Substitutions in a nanobody directed at an Alloprevotella acetyltransferase

The starting design was a 120-residue nanobody (VHH) modelled against the N-terminal strand and a neighbouring helix of a GNAT-family acetyltransferase from Alloprevotella. All structures and binding outcomes described here were computed, not measured.

Target sequence: MLSIQTTDDGKTGAFKLLIDNEEVGIMEFHWENPDVFVITHTEVSPEHKGEGLGKELLAAAVDYARQKGKKIRPRCSFVELYFTRYAEQYKDVAI

Starting design: EVQLVESGGGLVQPGGSLTLSCAASGFTFSTYNMAWYRQAPGKKRELVAGVFVAGATYYMDSVKGRFTISRDNAKNSVYLQMNSLRAEDTAVYYCAALPRTVTSSDLAYWGQGTLVTVSS

The two are predicted to dock like this:
Amino acid sequence: MLSIQTTDDGKTGAFKLLIDNEEVGIMEFHWENPDVFVITHTEVSPEHKGEGLGKELLAAAVDYARQKGKKIRPRCSFVELYFTRYAEQYKDVAI
Amino acid sequence: EVQLVESGGGLVQPGGSLTLSCAASGFTFSTYNMAWYRQAPGKKRELVAGVFVAGATYYMDSVKGRFTISRDNAKNSVYLQMNSLRAEDTAVYYCAALPRTVTSSDLAYWGQGTLVTVSS
């Protein structure tokens, strides 16, 4: 099993990366308003660091925003770095 | 109409190498996470390696540094390069297409398997 579980209760949510039903990474967010969610935390299990799982979580968050027509405010260092370094790629969703 | 066809299995000596291939058809390959599982006689099927839609990879501990998974979305294919093979790697290897999210009603798809035997 390799998948991302998305939770969103309208106020807070997360993208959880699952390998064999074990959570190995998480990207947490909350809605700042109906059009913008803020990513506040990204964490990957130490055993899986350097395997690109943070980028996989970001890809899921970006797709989620694109599908909903919403924007992402980065408030964690991982997403801030990616939105700065690859600004053109994320300009449709980054605030 | 979904097909996953594995190839590249065979008999190899310890320390040898094999490349497994999996050709996919009948679904939108680029939107699935792809994985190799294996099953040895009398054992449960286990996840060996995976490659996510955005390219992240996963390896079980016993194969890290020896096996490399890759995907080619243009060819609807996933590969497993197996180096430094050991007797314990003997198993039937299965290609799997896994739904990207758990909220999807899409099913996982499995290939028929290809046998890898590591013996002196």

Numbering is sequential along each chain, and residues belong to the binder unless assigned to the target. CDR3 paired with the target strand through backbone hydrogen bonds from R100 and V102 to target I4, while N33 and Y37 bonded to the backbone of target L2 and M1, respectively. CDR2 lay against the helix, with F52 resting on target L2, L17, I19, L53 and E56. Each trial modified the template, meaning the best design up to that point.

(1) R100P replaced a CDR3 arginine that made a backbone hydrogen bond with target I4 and a salt bridge with target D63. Predicted engagement of the target persisted essentially unchanged, and the template was kept. Proline preserved the backbone bond but lost the bridge, while the G55 and A56 backbones gained bonds to target E56. The bridge was probably either dispensable or compensated.

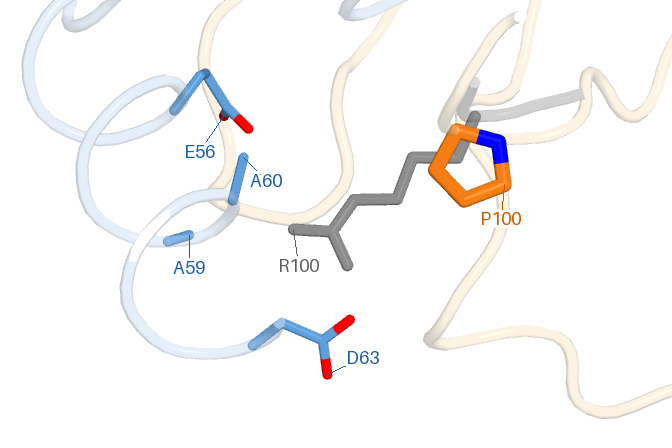
R100P with target E56, A59, A60 and D63, showing the old side chain in gray, the new one in orange and target residues in blue. In every panel, a dashed line is a polar contact in that particular model; the text goes by what most predictions agree on, which may be fewer bonds.

(2) A54N and T101K were made together. In CDR2, A54 contacted target E56 and bonded to it through the backbone; in CDR3, T101 grazed target S3 and I4. The binder bearing both was predicted to stick far worse than the template. No reliable pose emerged, and this trial could not separate the two effects.

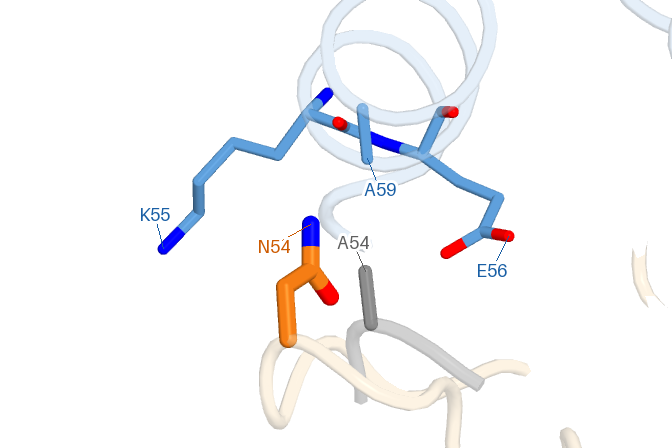
A54N with target K55, E56 and A59.

(3) G50W in CDR2 was paired with P99L in CDR3. Both original residues lightly touched target L2, and P99 also brushed target S3. In the model, the pair appeared to impair binding severely. The binder could not be placed with confidence. Tryptophan may have crowded the interface, although the loss of proline could also have altered CDR3.

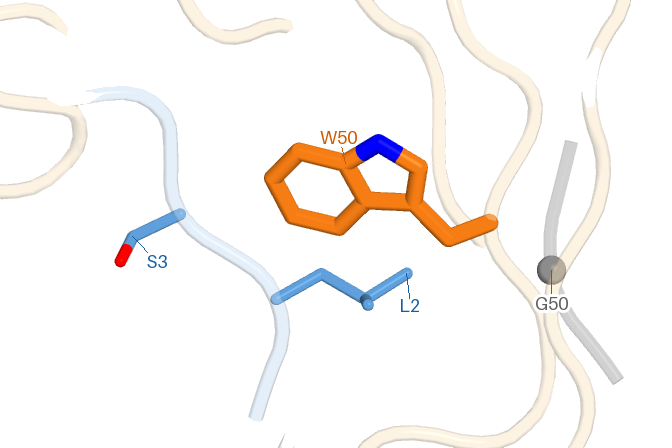
G50W with target L2 and S3.

(4) A54N alone replaced the alanine lying against target E56. The modelled complex seemed far more loosely bound, with no dependable pose. Asparagine was thus sufficient for a loss like that in trial 2, perhaps because its polar amide was poorly accommodated against the helix.

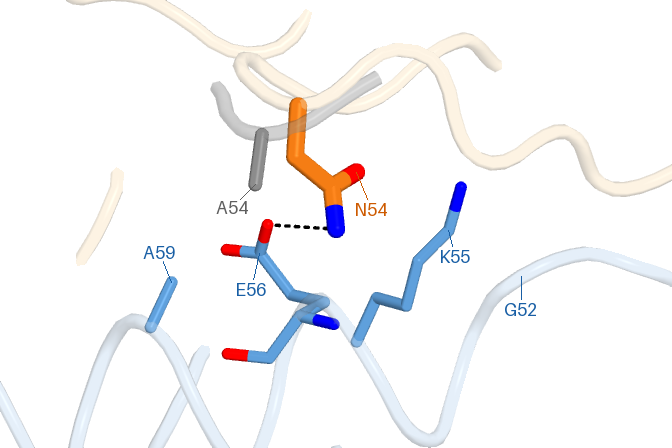
A54N with target G52, K55, E56 and A59.

(5) S105E was examined at a CDR3 position without persistent target contact. Predicted binding was largely unaffected, and the substitution was not retained. Glutamate likewise found no stable partner, which probably explained the result.

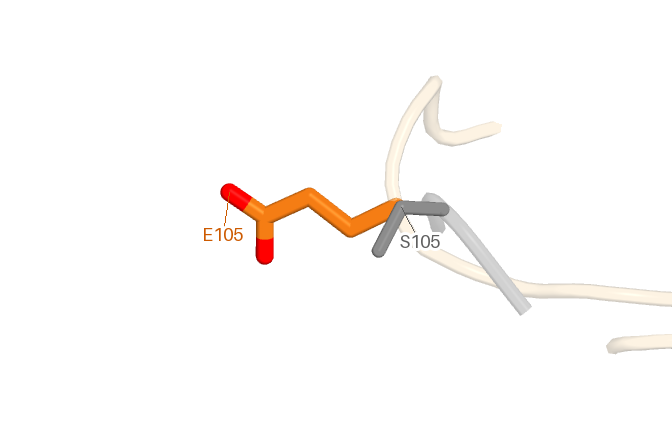
S105E, with no target residue near enough to draw.

(6) L98K replaced a CDR3 leucine that rested on target M1 and L2. This substitution favored predicted binding and entered the template. Lysine kept only the contact with target M1. Framework Y37 gained packing against target M1 and D20 and a hydrogen bond to the latter, while A56 lost contact with target L53. The benefit may therefore have come indirectly, from a small repositioning of the binder.

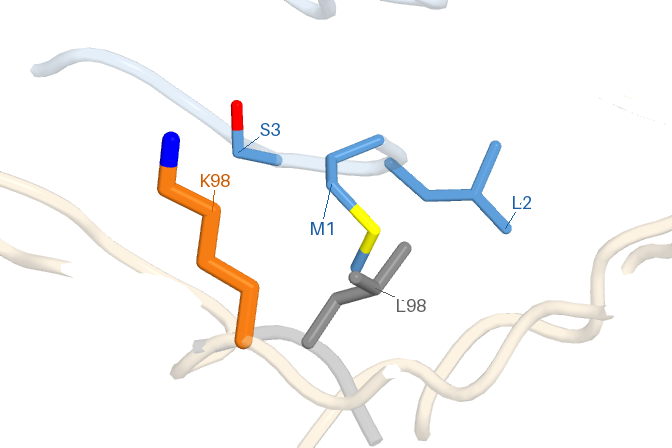
L98K with target M1, L2 and S3.

(7) K98H and S105E changed the lysine touching target M1 and the serine that lacked a steady partner. Predicted engagement intensified, and both were carried forward. H98 contacted target M1 and L2, and E105 grazed target M1. P99 gained a backbone bond to target S3, and T101 and V102 settled against target I4 and Q5, respectively, while Y37 lost its recent gains. Closer pairing of CDR3 with the strand was a plausible cause. Trial 5 pointed toward histidine, but it had tested S105E on a different template.

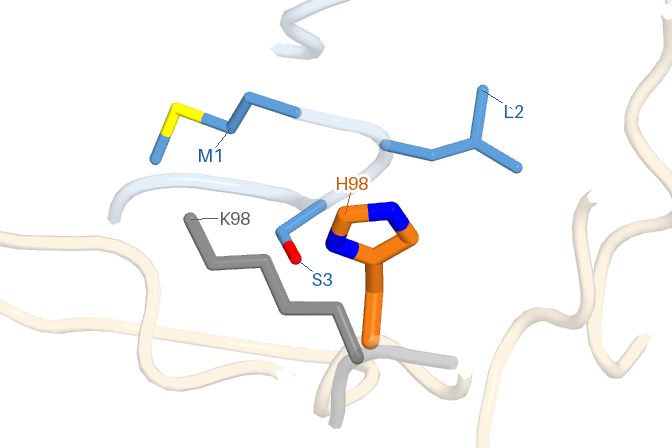
K98H with target M1, L2 and S3.

(8) D106R reversed the charge of a CDR3 residue lying against target M1. The variant was predicted to stick about as well as the template and was not adopted. Arginine made no lasting contact, T101 lost its packing against target I4, and V102 exchanged packing against target S3 and Q5 for M1. The loop seemed to tolerate some rearrangement.

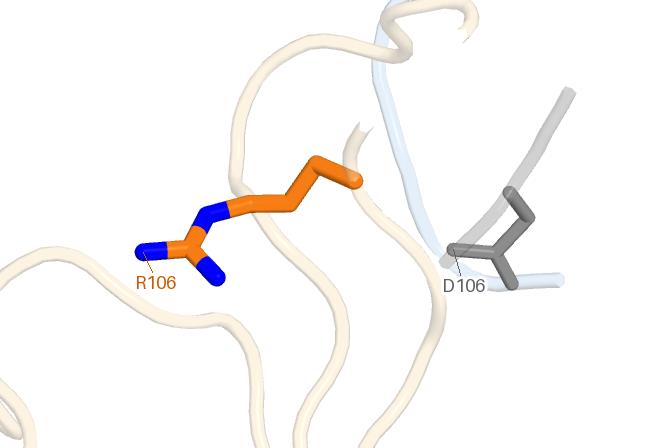
D106R, with the old binder overlaid on the new pose and no target residue near enough to draw.

(9) P99Q replaced the proline whose backbone bonded to target S3. It appeared to have little effect on computed binding, and the template stood. Glutamine made the same bond, suggesting that this contact did not require the proline ring.

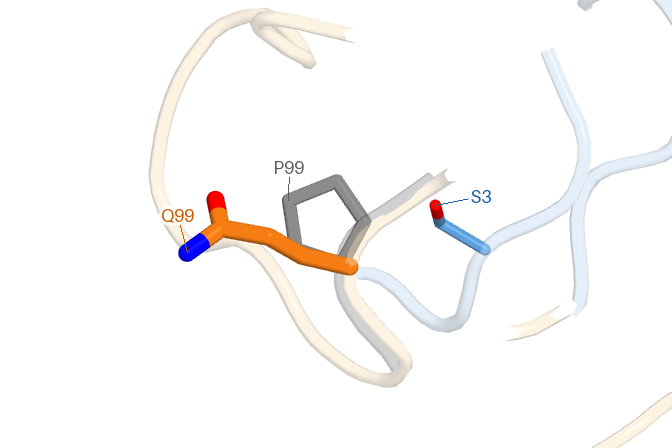
P99Q with target S3.

(10) D106K again replaced the aspartate beside target M1. The modelled complex seemed about as tightly bound, and the template was kept. Lysine had no steady partner, T101 lost its packing against target I4, and V102 lost a backbone bond with target T6. Together with trial 8, this suggested that position 106 did not need a negative charge.

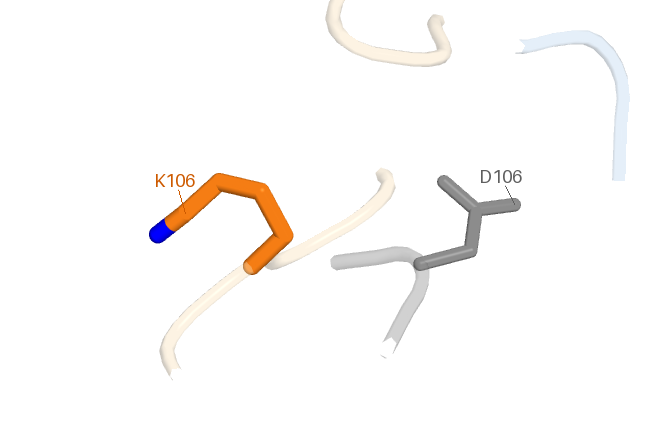
D106K, with the old binder overlaid on the new pose and no target residue near enough to draw.

(11) V102W was examined where valine lay against target S3 and Q5 and made backbone bonds with target I4 and T6. Predicted binding was diminished. Tryptophan touched target M1, Q5 and L18 and kept the bond with target I4, but lost target S3 and T6; T101 also lost its packing against target I4. The bulky ring probably reached new surface at the expense of strand pairing.

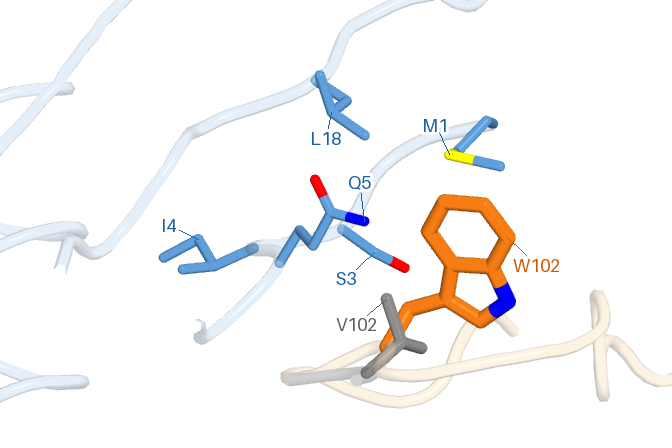
V102W with target M1, S3, I4, Q5 and L18.

(12) A54L enlarged the CDR2 alanine that touched target E56. This substitution favored predicted binding and joined the template. Leucine preserved the packing and backbone bond and also reached target K55. Since the similarly sized asparagine had fared badly, the benefit probably reflected nonpolar contact with the aliphatic stems of target K55 and E56.

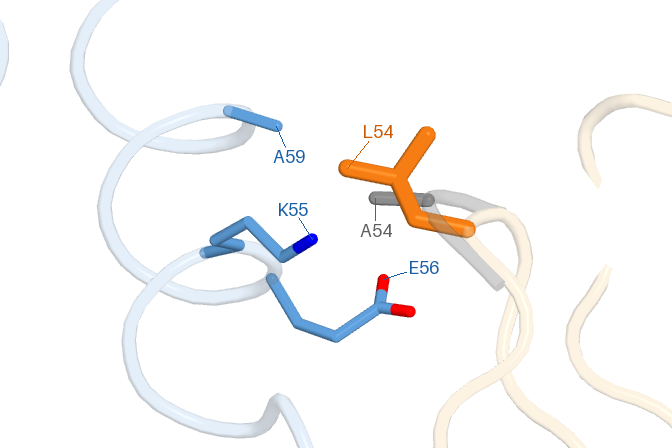
A54L with target K55, E56 and A59.

(13) T57N in CDR2 was combined with T101S in CDR3. T57 grazed target E51, and T101 lightly touched target I4, T6 and A60. Predicted engagement persisted at about the same level, and neither was retained. The light contacts remained except that with target T6, and R100 lost its salt bridge to target D63. As in trial 1, the bridge seemed inessential.

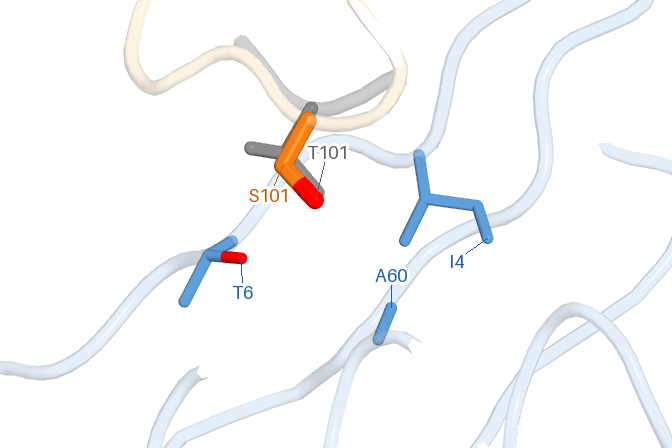
T101S with target I4, T6 and A60.

(14) R100W and V102H changed two residues whose backbones bonded to target I4. R100 also bridged to target D63, while V102 bonded to target T6 and touched target S3 and Q5. The binder bearing both was predicted to stick worse than the template. The backbone bonds survived, and each new residue added a hydrogen bond to target S3. W100 traded the salt bridge for packing against target A59, A60 and D63, and H102 still touched target Q5. These contacts did not explain the decline, and neither substitution was tested alone.

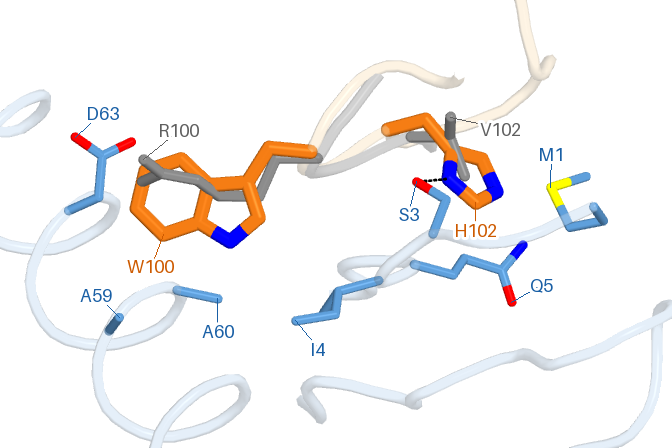
V102H and R100W with target M1, S3, I4, Q5, A59, A60 and D63.

(15) G50A added a methyl group to the CDR2 glycine that brushed target L2. It appeared to impair computed binding severely. Alanine still only grazed that leucine, but N33 lost its packing and hydrogen bond there. Y37 and H98 bonded to the backbone of target L2 instead, and Y37 exchanged its bond to target M1 for packing. Consistent with trial 3, even a small side chain here may have disturbed the seating of the target's N-terminus.

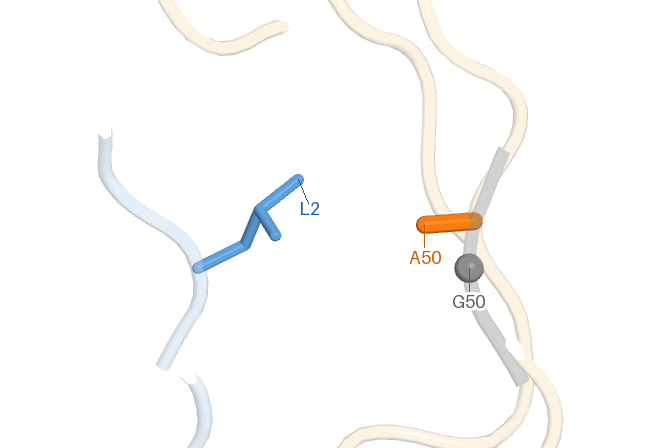
G50A with target L2.

(16) S104H replaced a CDR3 serine in marginal contact with target Q5. The modelled complex seemed about as tightly bound, and the template was kept. Histidine only brushed target M1 and Q5, probably too lightly to matter.

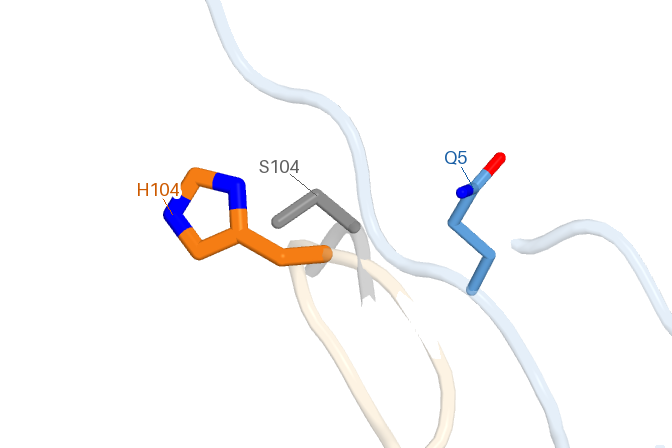
S104H with target Q5.

The best design came from trial 12 and carried A54L, L98H and S105E relative to the start. Its interface was modelled with confidence, and its predicted binding was far better than that of the starting design.

Final design: EVQLVESGGGLVQPGGSLTLSCAASGFTFSTYNMAWYRQAPGKKRELVAGVFVLGATYYMDSVKGRFTISRDNAKNSVYLQMNSLRAEDTAVYYCAAHPRTVTSEDLAYWGQGTLVTVSS

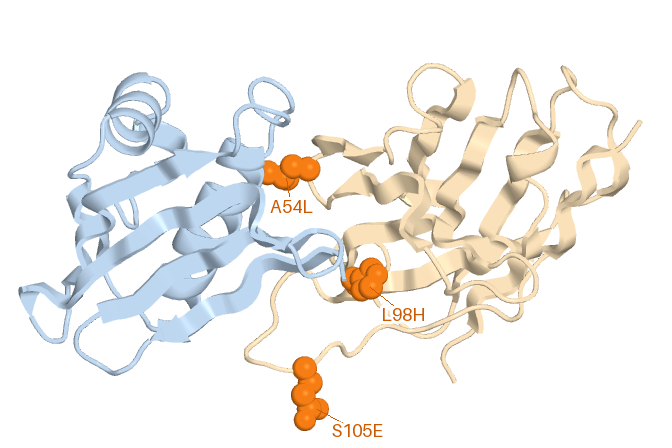
The final complex, with the target in pale blue, the binder in pale orange and side chains differing from the start as orange spheres.

Overall, the predictions favored a binder that enclosed the target's N-terminus with N33, Y37 and H98 and left position 50 as glycine. Along the target strand, they favored backbone bonding from positions 99, 100 and 102, with compact valine preferred at 102. Around the helix, the best design kept the aromatic F52 and Y58, neither of which was varied, and placed nonpolar leucine at 54 beside backbone bonds to target E56. Positions 57, 101 and 104 to 106 tolerated other polar residues, and the salt bridge to target D63 appeared optional. The predictions disfavored a side chain at 50, asparagine at 54, tryptophan at 102, and the combination of W100 with H102.